Scientist: The target is lipoprotein BsmA from Pseudomonadota: MRTLPLLLLTLTLSGCSALRQTPQPPPPPTHQAQEISRAQSSNLPRLGSITSTSRGSPDDAQREIAQKANAAGATYYQIVALSETIMPGLWYASAVLYGPATSAAGSTQQ

The starting binder is a nanobody, numbered sequentially along its chain: EVQLVESGGGLVQPGGSLRLSCAASGFTFSNHLMSWVRQAPGKGLEWVATIGLDGLYTDYVDSVKGRFTISRDNAKKSLYLQMNSLRAEDTAVYYCARNARIFGAYDYRGQGTLVTVSS

Predicted complex (target, then binder):
């Protein structure tokens, strides 16, 4: 077995793992709730969770989640479940809602 | 129609306590962040406290931390503010507010309830 292919595989795996373990800053707040990744949520206050069940496609369930997150007044949301239910064409989604960064939320909230 | 109705304000001496209530109707209460905001005479609106959908997240302006407690009862569609160790600077009209799409903005408020802290 040639050592060069194994060395390349080892280097790529190490690089990806290091990046995934590092918390990332969330995007700047906007007038709408924004979808974020788990890495972007690590330092944000958790406000609660929401669910949706939508007929059509997984995009329909995700769109309903975005609408509900906006209506709730959340700054960010992270979709944590997305699956078709036992009824074909009926999609379930759930998301965790987040506020802005804790230091900004406590002292700069207006 | 969204309605928020505050109650429980009154006149109290410094160091006293009051409990404010807010009855909500016309929307799915449990799906919204809720806040208390206040307006002192001649001043602008000041954020007081915010509570998350399930009541587990709470946050307060520094001047009321340790003295005020925000809570909610989703079954009764009600928001509360327990105010202890009241000070003259707490004198204001207190509003129950529903948080809007941008965190820290509000799309509905009630009529307010006056809290006067005076010796």

Colleague: All the structures and outcomes here are computed rather than measured, with each verdict on binding drawn from a predicted interface.

Scientist: What happens when binder Phe103, in CDR3, is mutated to Ala?

Colleague: Predicted binding is far weaker, so the starting design remains the running best. The Phe103 ring rests against target Pro100, whereas the alanine mutant cannot be placed reliably on the target. Aromatic rings pair well with proline, and a methyl group is probably too small to cover that surface.

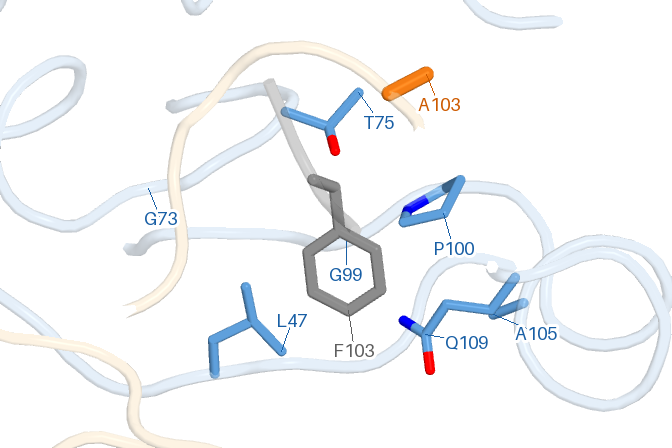
Binder Phe103 to Ala is laid onto the earlier pose near target Leu47, Gly99 and Pro100, with the old side chain gray, the new one orange and target residues blue. Only one of the repeated predictions is pictured each time, with dashes for its possible hydrogen bonds; the text follows the consensus of the predictions, so the two can differ.

Scientist: How about His32 to Tyr in CDR1, together with Arg101 to Tyr in CDR3?

Colleague: That mutant ranks lower, and is set aside. Binder His32 lies against target Ala71 and hydrogen-bonds to its backbone, while binder Arg101 leans on target Asn70. With both tyrosines present the binding mode is uncertain, and this pair alone cannot tell us which mutation is responsible.

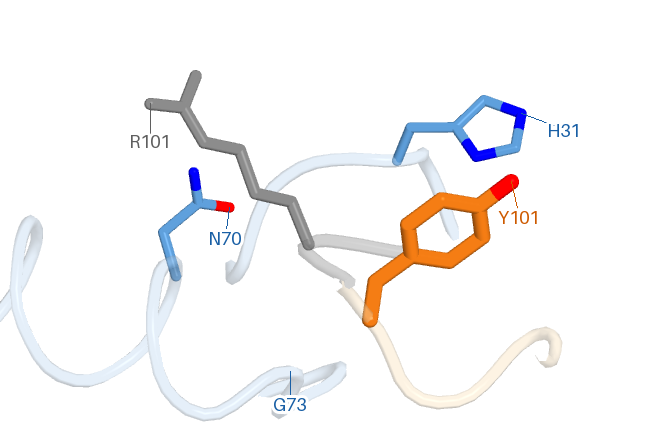
Binder Arg101 to Tyr is shown with target His31, Asn70 and Gly73.

Scientist: And Asn31 to Thr in CDR1, with Leu53 to Ala in CDR2?

Colleague: The pair is predicted to destabilize the complex greatly, so neither is kept. Binder Asn31 only grazes target Ala72, but binder Leu53 sits against target Leu97 and shares a backbone hydrogen bond with target Leu47. The mutant has no dependable placement. Losing the hydrophobic leucine contact is a plausible cause, though the two mutations are not separated.

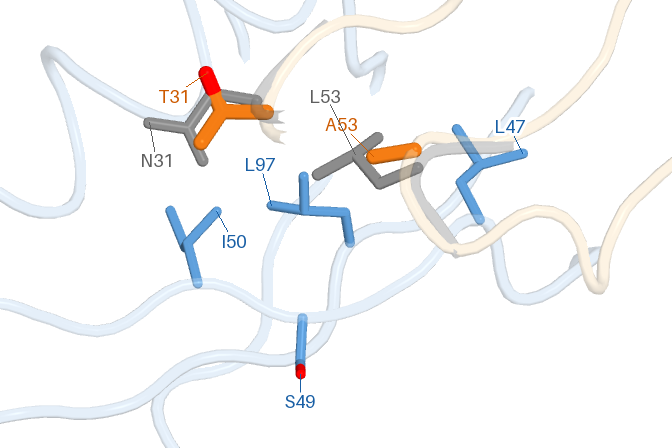
Binder Leu53 to Ala and Asn31 to Thr are laid onto the earlier pose beside target Leu47, Ser49, Ile50 and Leu97.

Scientist: What does Gly104 to Tyr do in CDR3?

Colleague: The modelled interface improves, and this becomes the running best. Binder Gly104 brushes target Gln109 and Gln110, yet the tyrosine makes no consistent contact with the target, so the contacts don't explain the gain. Replacing a flexible glycine might restrain the loop, but that is conjecture.

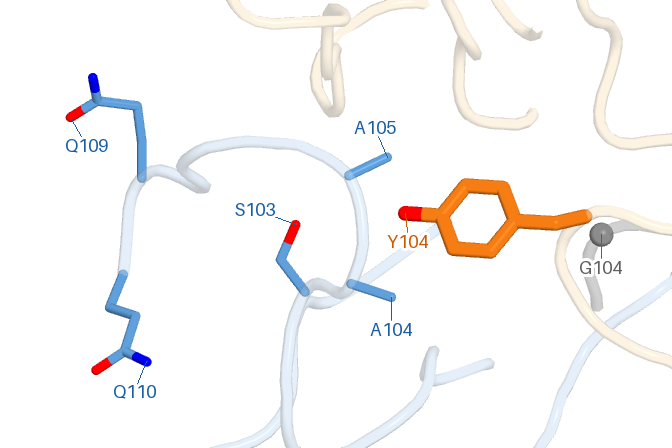
Binder Gly104 to Tyr appears with target Ser103, Ala104, Gln109 and Gln110.

Scientist: With Tyr104 in place, what about Gly52 to Ala in CDR2?

Colleague: It ranks far lower, and the glycine stays. Binder Gly52 makes only glancing contact with target Leu47, and the alanine mutant finds no convincing pose. Position 52 adjoins binder Leu53, whose backbone bonds to that same target residue, so even an added methyl group may crowd or bend the pairing.

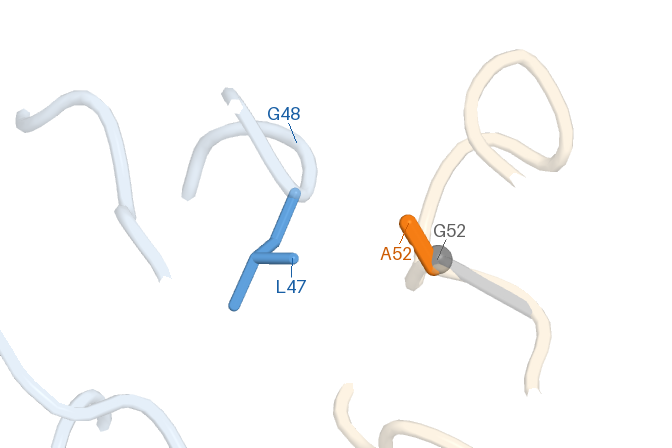
Binder Gly52 to Ala is laid onto the earlier pose next to target Leu47 and Gly48.

Scientist: How does Ile102 to Gly fare in CDR3?

Colleague: Predicted binding is far stronger, and Gly102 joins Tyr104 in the running best. The isoleucine rests against target His31, while glycine only skims target His31 and Gly73. Its neighbours gain, however. Binder Arg101 trades its packing against target Asn70 for a backbone-to-backbone hydrogen bond with it, and binder Phe103 forms one with target Gly73. Removing a branched side chain probably lets the loop's main chain settle closer to the target.

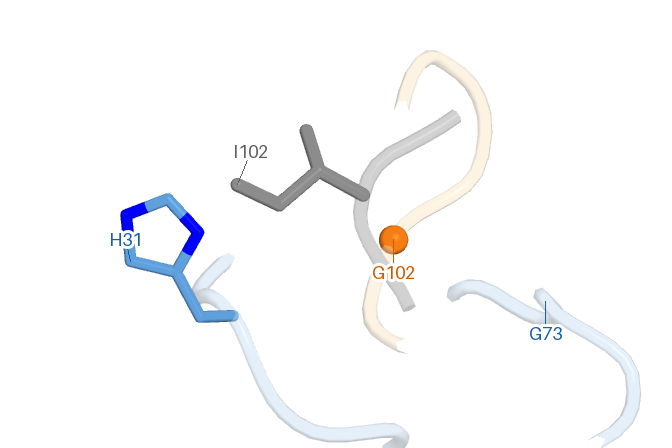
Binder Ile102 to Gly is shown beside target His31 and Gly73.

Scientist: What about Arg101 to Pro, next door?

Colleague: Predicted binding is essentially unchanged, so the running best keeps arginine. Proline packs against target Asn70, replacing the backbone hydrogen bond that binder Arg101 makes there. One contact may compensate for the other, and the positive charge seems dispensable.

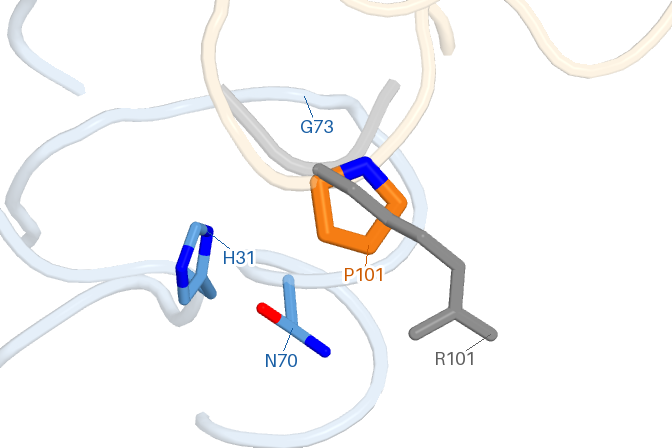
Binder Arg101 to Pro appears with target His31, Asn70 and Gly73.

Scientist: And Tyr57 to Met in CDR2?

Colleague: The modelled interface deteriorates sharply, and tyrosine is retained. Binder Tyr57 lies across target Pro45 and Leu47. Methionine meets target Arg46 and Leu47 instead, and the nanobody shifts position. A broad, rigid ring probably braces this patch in a way that a slender, flexible chain cannot.

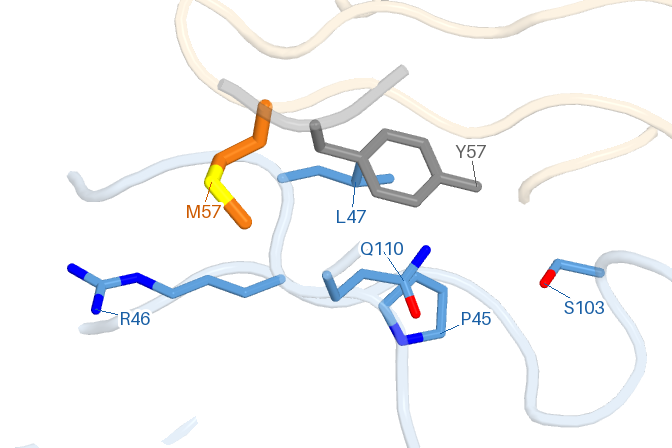
Binder Tyr57 to Met is shown near target Pro45, Arg46 and Leu47.

Scientist: What comes of Leu33 to Tyr in CDR1, plus Asn99 to Trp in CDR3?

Colleague: Together they are predicted to weaken binding greatly, and both are dropped. Binder Leu33 nestles against target Leu47 and Gly73, with a backbone hydrogen bond to target Ala72. Binder Asn99 lightly contacts target Ala71, Ala72 and Gly73. No trustworthy pose emerges for the mutant. Both replacements are larger, so crowding is plausible, but either could be responsible.

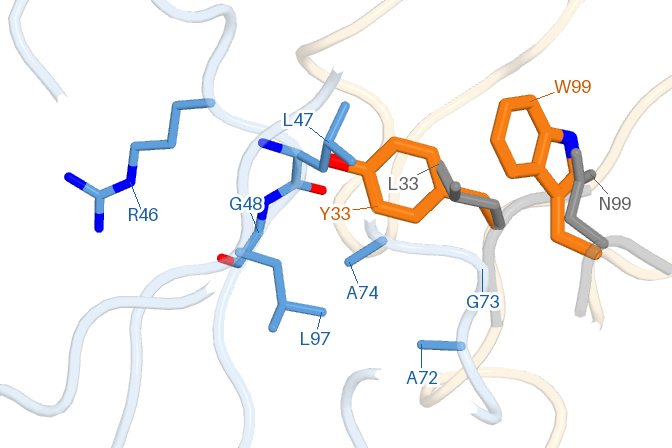
Binder Leu33 to Tyr and Asn99 to Trp are laid onto the earlier pose near target Leu47, Ala72 and Gly73.

Scientist: What does Phe103 to Leu do in CDR3?

Colleague: This mutant ranks far lower, so phenylalanine stays. In the running best, its ring fits against target Leu47, Gly99 and Pro100, and its backbone bonds to target Gly73. Leucine loses those partners and contacts target Thr30 instead. Taken with the alanine result, this suggests that the site needs a large, flat ring, and that being hydrophobic is not enough.

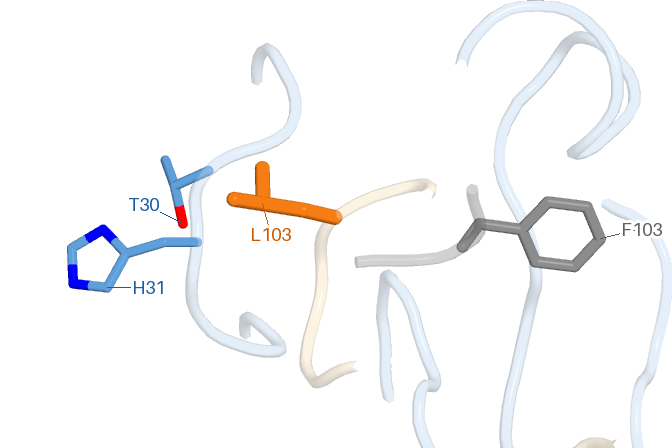
Binder Phe103 to Leu is shown near target Thr30 and His31, with the old binder laid onto the new pose.

Scientist: How about Leu53 to Arg in CDR2?

Colleague: It is predicted to destabilize the complex severely, and is not kept. Binder Leu53 provides both the contact with target Leu97 and the backbone bond to target Leu47, whereas the arginine mutant has no well-defined placement. A long, charged side chain is probably a poor match for this hydrophobic part of the target's strands.

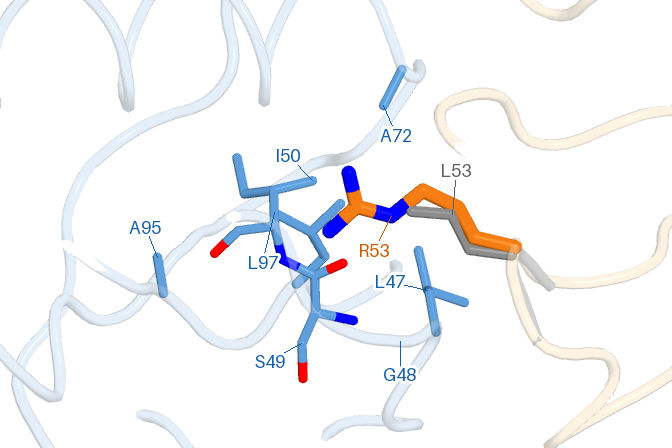
Binder Leu53 to Arg is laid onto the earlier pose among target Leu47, Ile50, Ala95 and Leu97.

Scientist: And His32 to Tyr by itself, in CDR1?

Colleague: Predicted binding is weaker, so histidine remains. Tyrosine keeps contact with target Ala71 and reaches target Ala72, but the hydrogen bond to the Ala71 backbone disappears. That bond appears to be worth more than the extra packing. This mutation may also have contributed to the earlier double tyrosine result.

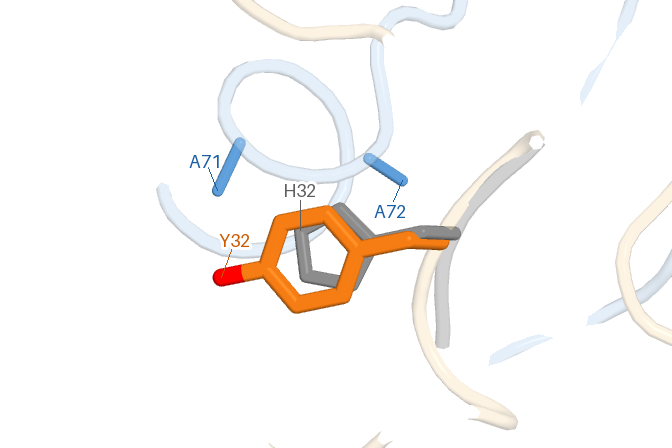
Binder His32 to Tyr appears beside target Ala71 and Ala72.

Scientist: What about Arg101 to Tyr with Tyr104 to Arg, both in CDR3?

Colleague: The pair is predicted to strengthen binding, and both enter the running best. Binder Tyr101 keeps the backbone bond to target Asn70 and adds packing against Asn70 and Ala71 in the target's helix. There are losses too. Binder Tyr104, which in the Gly102 design touches target Pro100 and bonds to the backbone of target Ala104, gives way to an arginine with no persistent target contact. Binder Phe103 also loses its backbone bond to target Gly73. The new packing may outweigh these losses, but neither mutation can be credited alone.

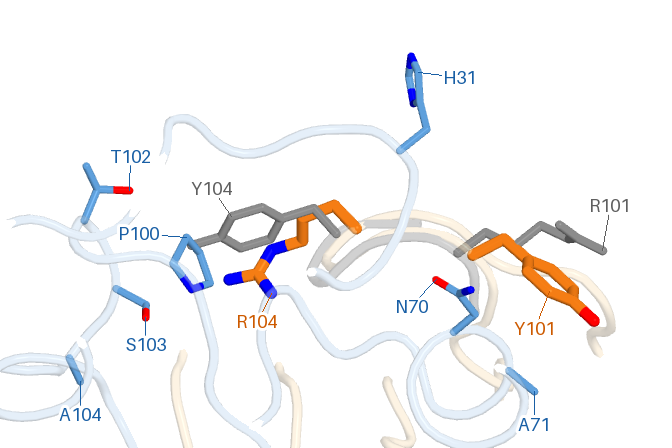
Binder Arg101 to Tyr and Tyr104 to Arg are shown with target Asn70, Ala71, Pro100 and Ala104.

Scientist: From there, how does Asn99 to Tyr fare in CDR3?

Colleague: The modelled interface deteriorates greatly, and asparagine stays. Binder Asn99 just reaches target Ala71, Ala72 and Gly73, yet with tyrosine the nanobody cannot be positioned with confidence. A lightly contacting residue can still occupy a tight space, and the ring may not fit.

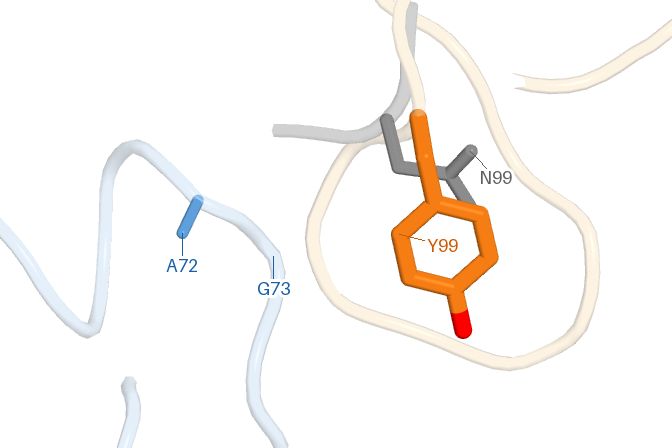
Binder Asn99 to Tyr appears near target Ala72 and Gly73.

Scientist: And Asn99 to Trp on its own?

Colleague: It also ranks far lower and is discarded. Asparagine's light contacts with target Ala71 through Gly73 again give way to an uncertain binding mode. Both aromatic replacements fit the idea of limited room, although the asparagine might also help shape the loop.

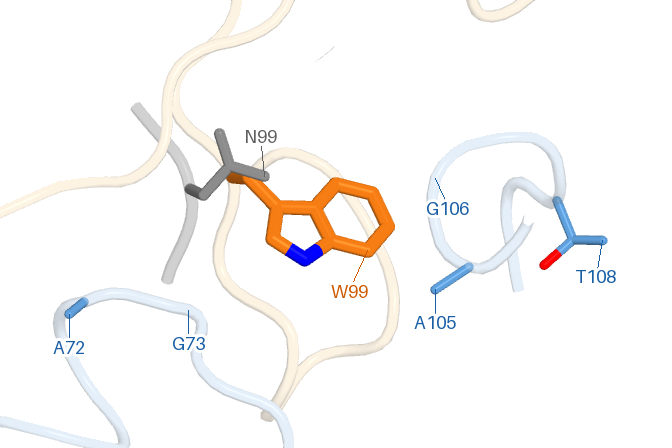
Binder Asn99 to Trp is shown with target Ala72, Gly73, Ala105 and Thr108.

Scientist: What happens with Leu53 to Ser in CDR2 and Phe103 to Leu in CDR3?

Colleague: Predicted binding is much weaker, leaving the running best unchanged. These mutations alter the side chains that meet target Leu97 on one hand and target Leu47, Gly99 and Pro100 on the other, and no reliable pose results. Phe103 to Leu already ranks far lower alone in an earlier design, so serine's share is unclear, though a small polar group seems ill suited to target Leu97.

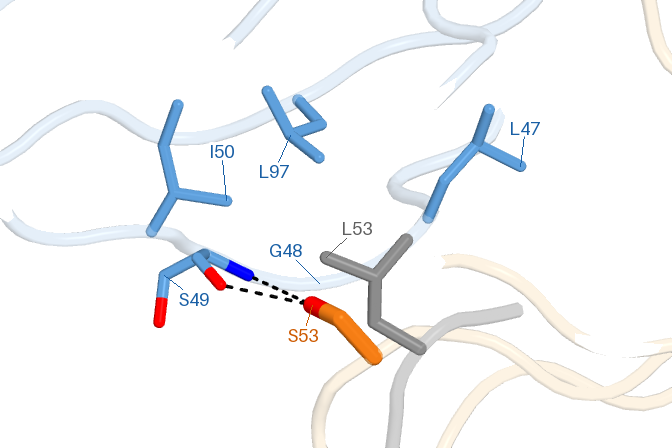
Binder Leu53 to Ser appears beside target Leu47, Ser49, Ile50 and Leu97.

Scientist: How about Leu56 to Asp in CDR2, with Ala100 to Ile in CDR3?

Colleague: They are predicted to destabilize the complex greatly, so neither is carried forward. Binder Leu56 grazes target Gln110, while aspartate has no lasting target contact. At binder position 100, both alanine and isoleucine skim target Asn70, Ala71 and Gly73. The nanobody moves, however, and its Tyr101 loses contact with target Ala71. The bulkier isoleucine may displace the loop, but an effect of the new charge cannot be excluded.

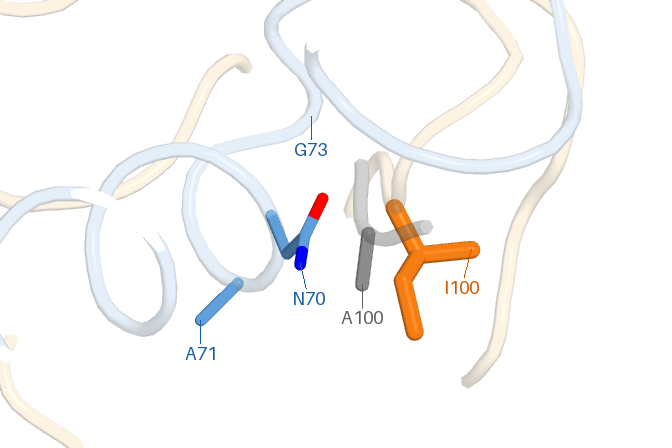
Binder Ala100 to Ile is shown near target Asn70, Ala71 and Gly73.

Scientist: What does Leu33 to Phe do in CDR1?

Colleague: It is predicted to weaken binding drastically, and leucine is retained. Binder Leu33 fits against target Leu47 and Gly73 while its backbone bonds to target Ala72, but the mutant's placement is unresolved. Since phenylalanine is also hydrophobic, size or shape is the likelier problem.

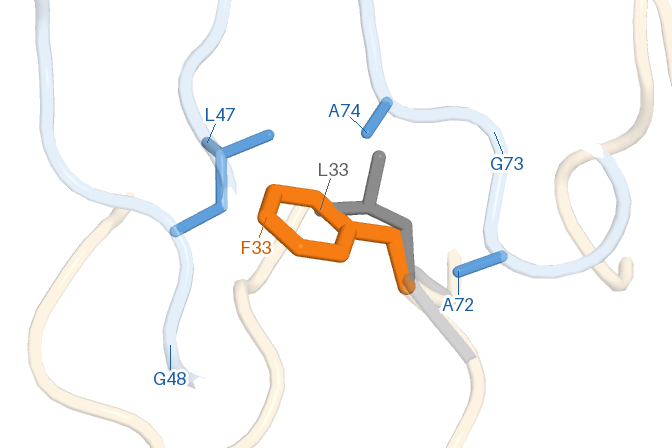
Binder Leu33 to Phe is laid onto the earlier pose near target Leu47, Ala72 and Gly73.

Scientist: And His32 to Asn, in the same loop?

Colleague: It ranks about the same, and the running best keeps histidine. Asparagine gives up the packing against target Ala71 but preserves the hydrogen bond to its backbone. Tyrosine does the reverse and ranks lower, which suggests that the bond is this position's main contribution.

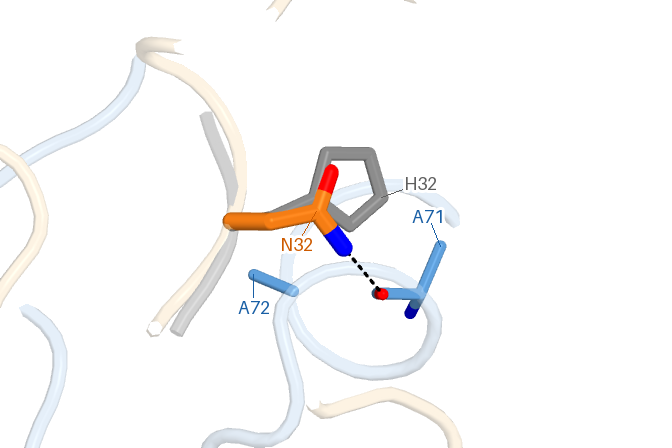
Binder His32 to Asn appears beside target Ala71 and Ala72.

Scientist: Which design is best overall?

Colleague: It is the one carrying Arg101 to Tyr, Ile102 to Gly and Gly104 to Arg relative to the start. It ranks far higher than the starting nanobody, and its interface is predicted with confidence. Its sequence is: EVQLVESGGGLVQPGGSLRLSCAASGFTFSNHLMSWVRQAPGKGLEWVATIGLDGLYTDYVDSVKGRFTISRDNAKKSLYLQMNSLRAEDTAVYYCARNAYGFRAYDYRGQGTLVTVSS

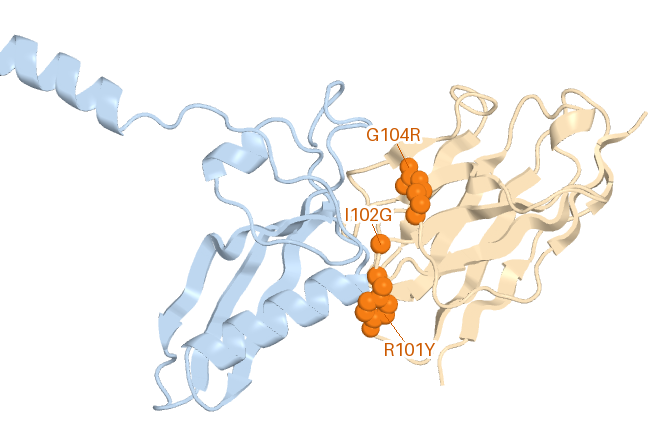
The whole final complex shows the target in pale blue and the binder in pale orange, with side chains that differ from the start as orange spheres.

Scientist: So what does this target want from a binder?

Colleague: The predictions favor closely fitted hydrophobic side chains around target Leu47. Binder Leu33, Tyr57 and Phe103 all meet it, with the two aromatic rings also covering target Pro45 and Pro100, respectively. Binder Leu53 bonds to its backbone and rests against target Leu97. That points to leucine at binder positions 33 and 53, and aromatic rings at 57 and 103.

Along the target's helix, they favor hydrogen bonds to the backbone, from binder Tyr101 to target Asn70, binder His32 to target Ala71, and binder Leu33 to target Ala72. Binder position 32 suits a compact polar side chain such as histidine or asparagine. Glycine is strongly preferred over isoleucine at 102, probably because it lets CDR3 approach closely. Position 101 is more tolerant, with tyrosine ranking highest when paired with Arg104.

The predictions argue against adding bulk at binder Leu33, Gly52 or Asn99, putting a charge at 53, or giving up the rings at 57 and 103. Shrinking Leu53, enlarging Ala100 and charging Leu56 also look risky, though that evidence comes only from paired mutations. Even binder residues that hardly meet the target deserve care, since they may have little room to grow.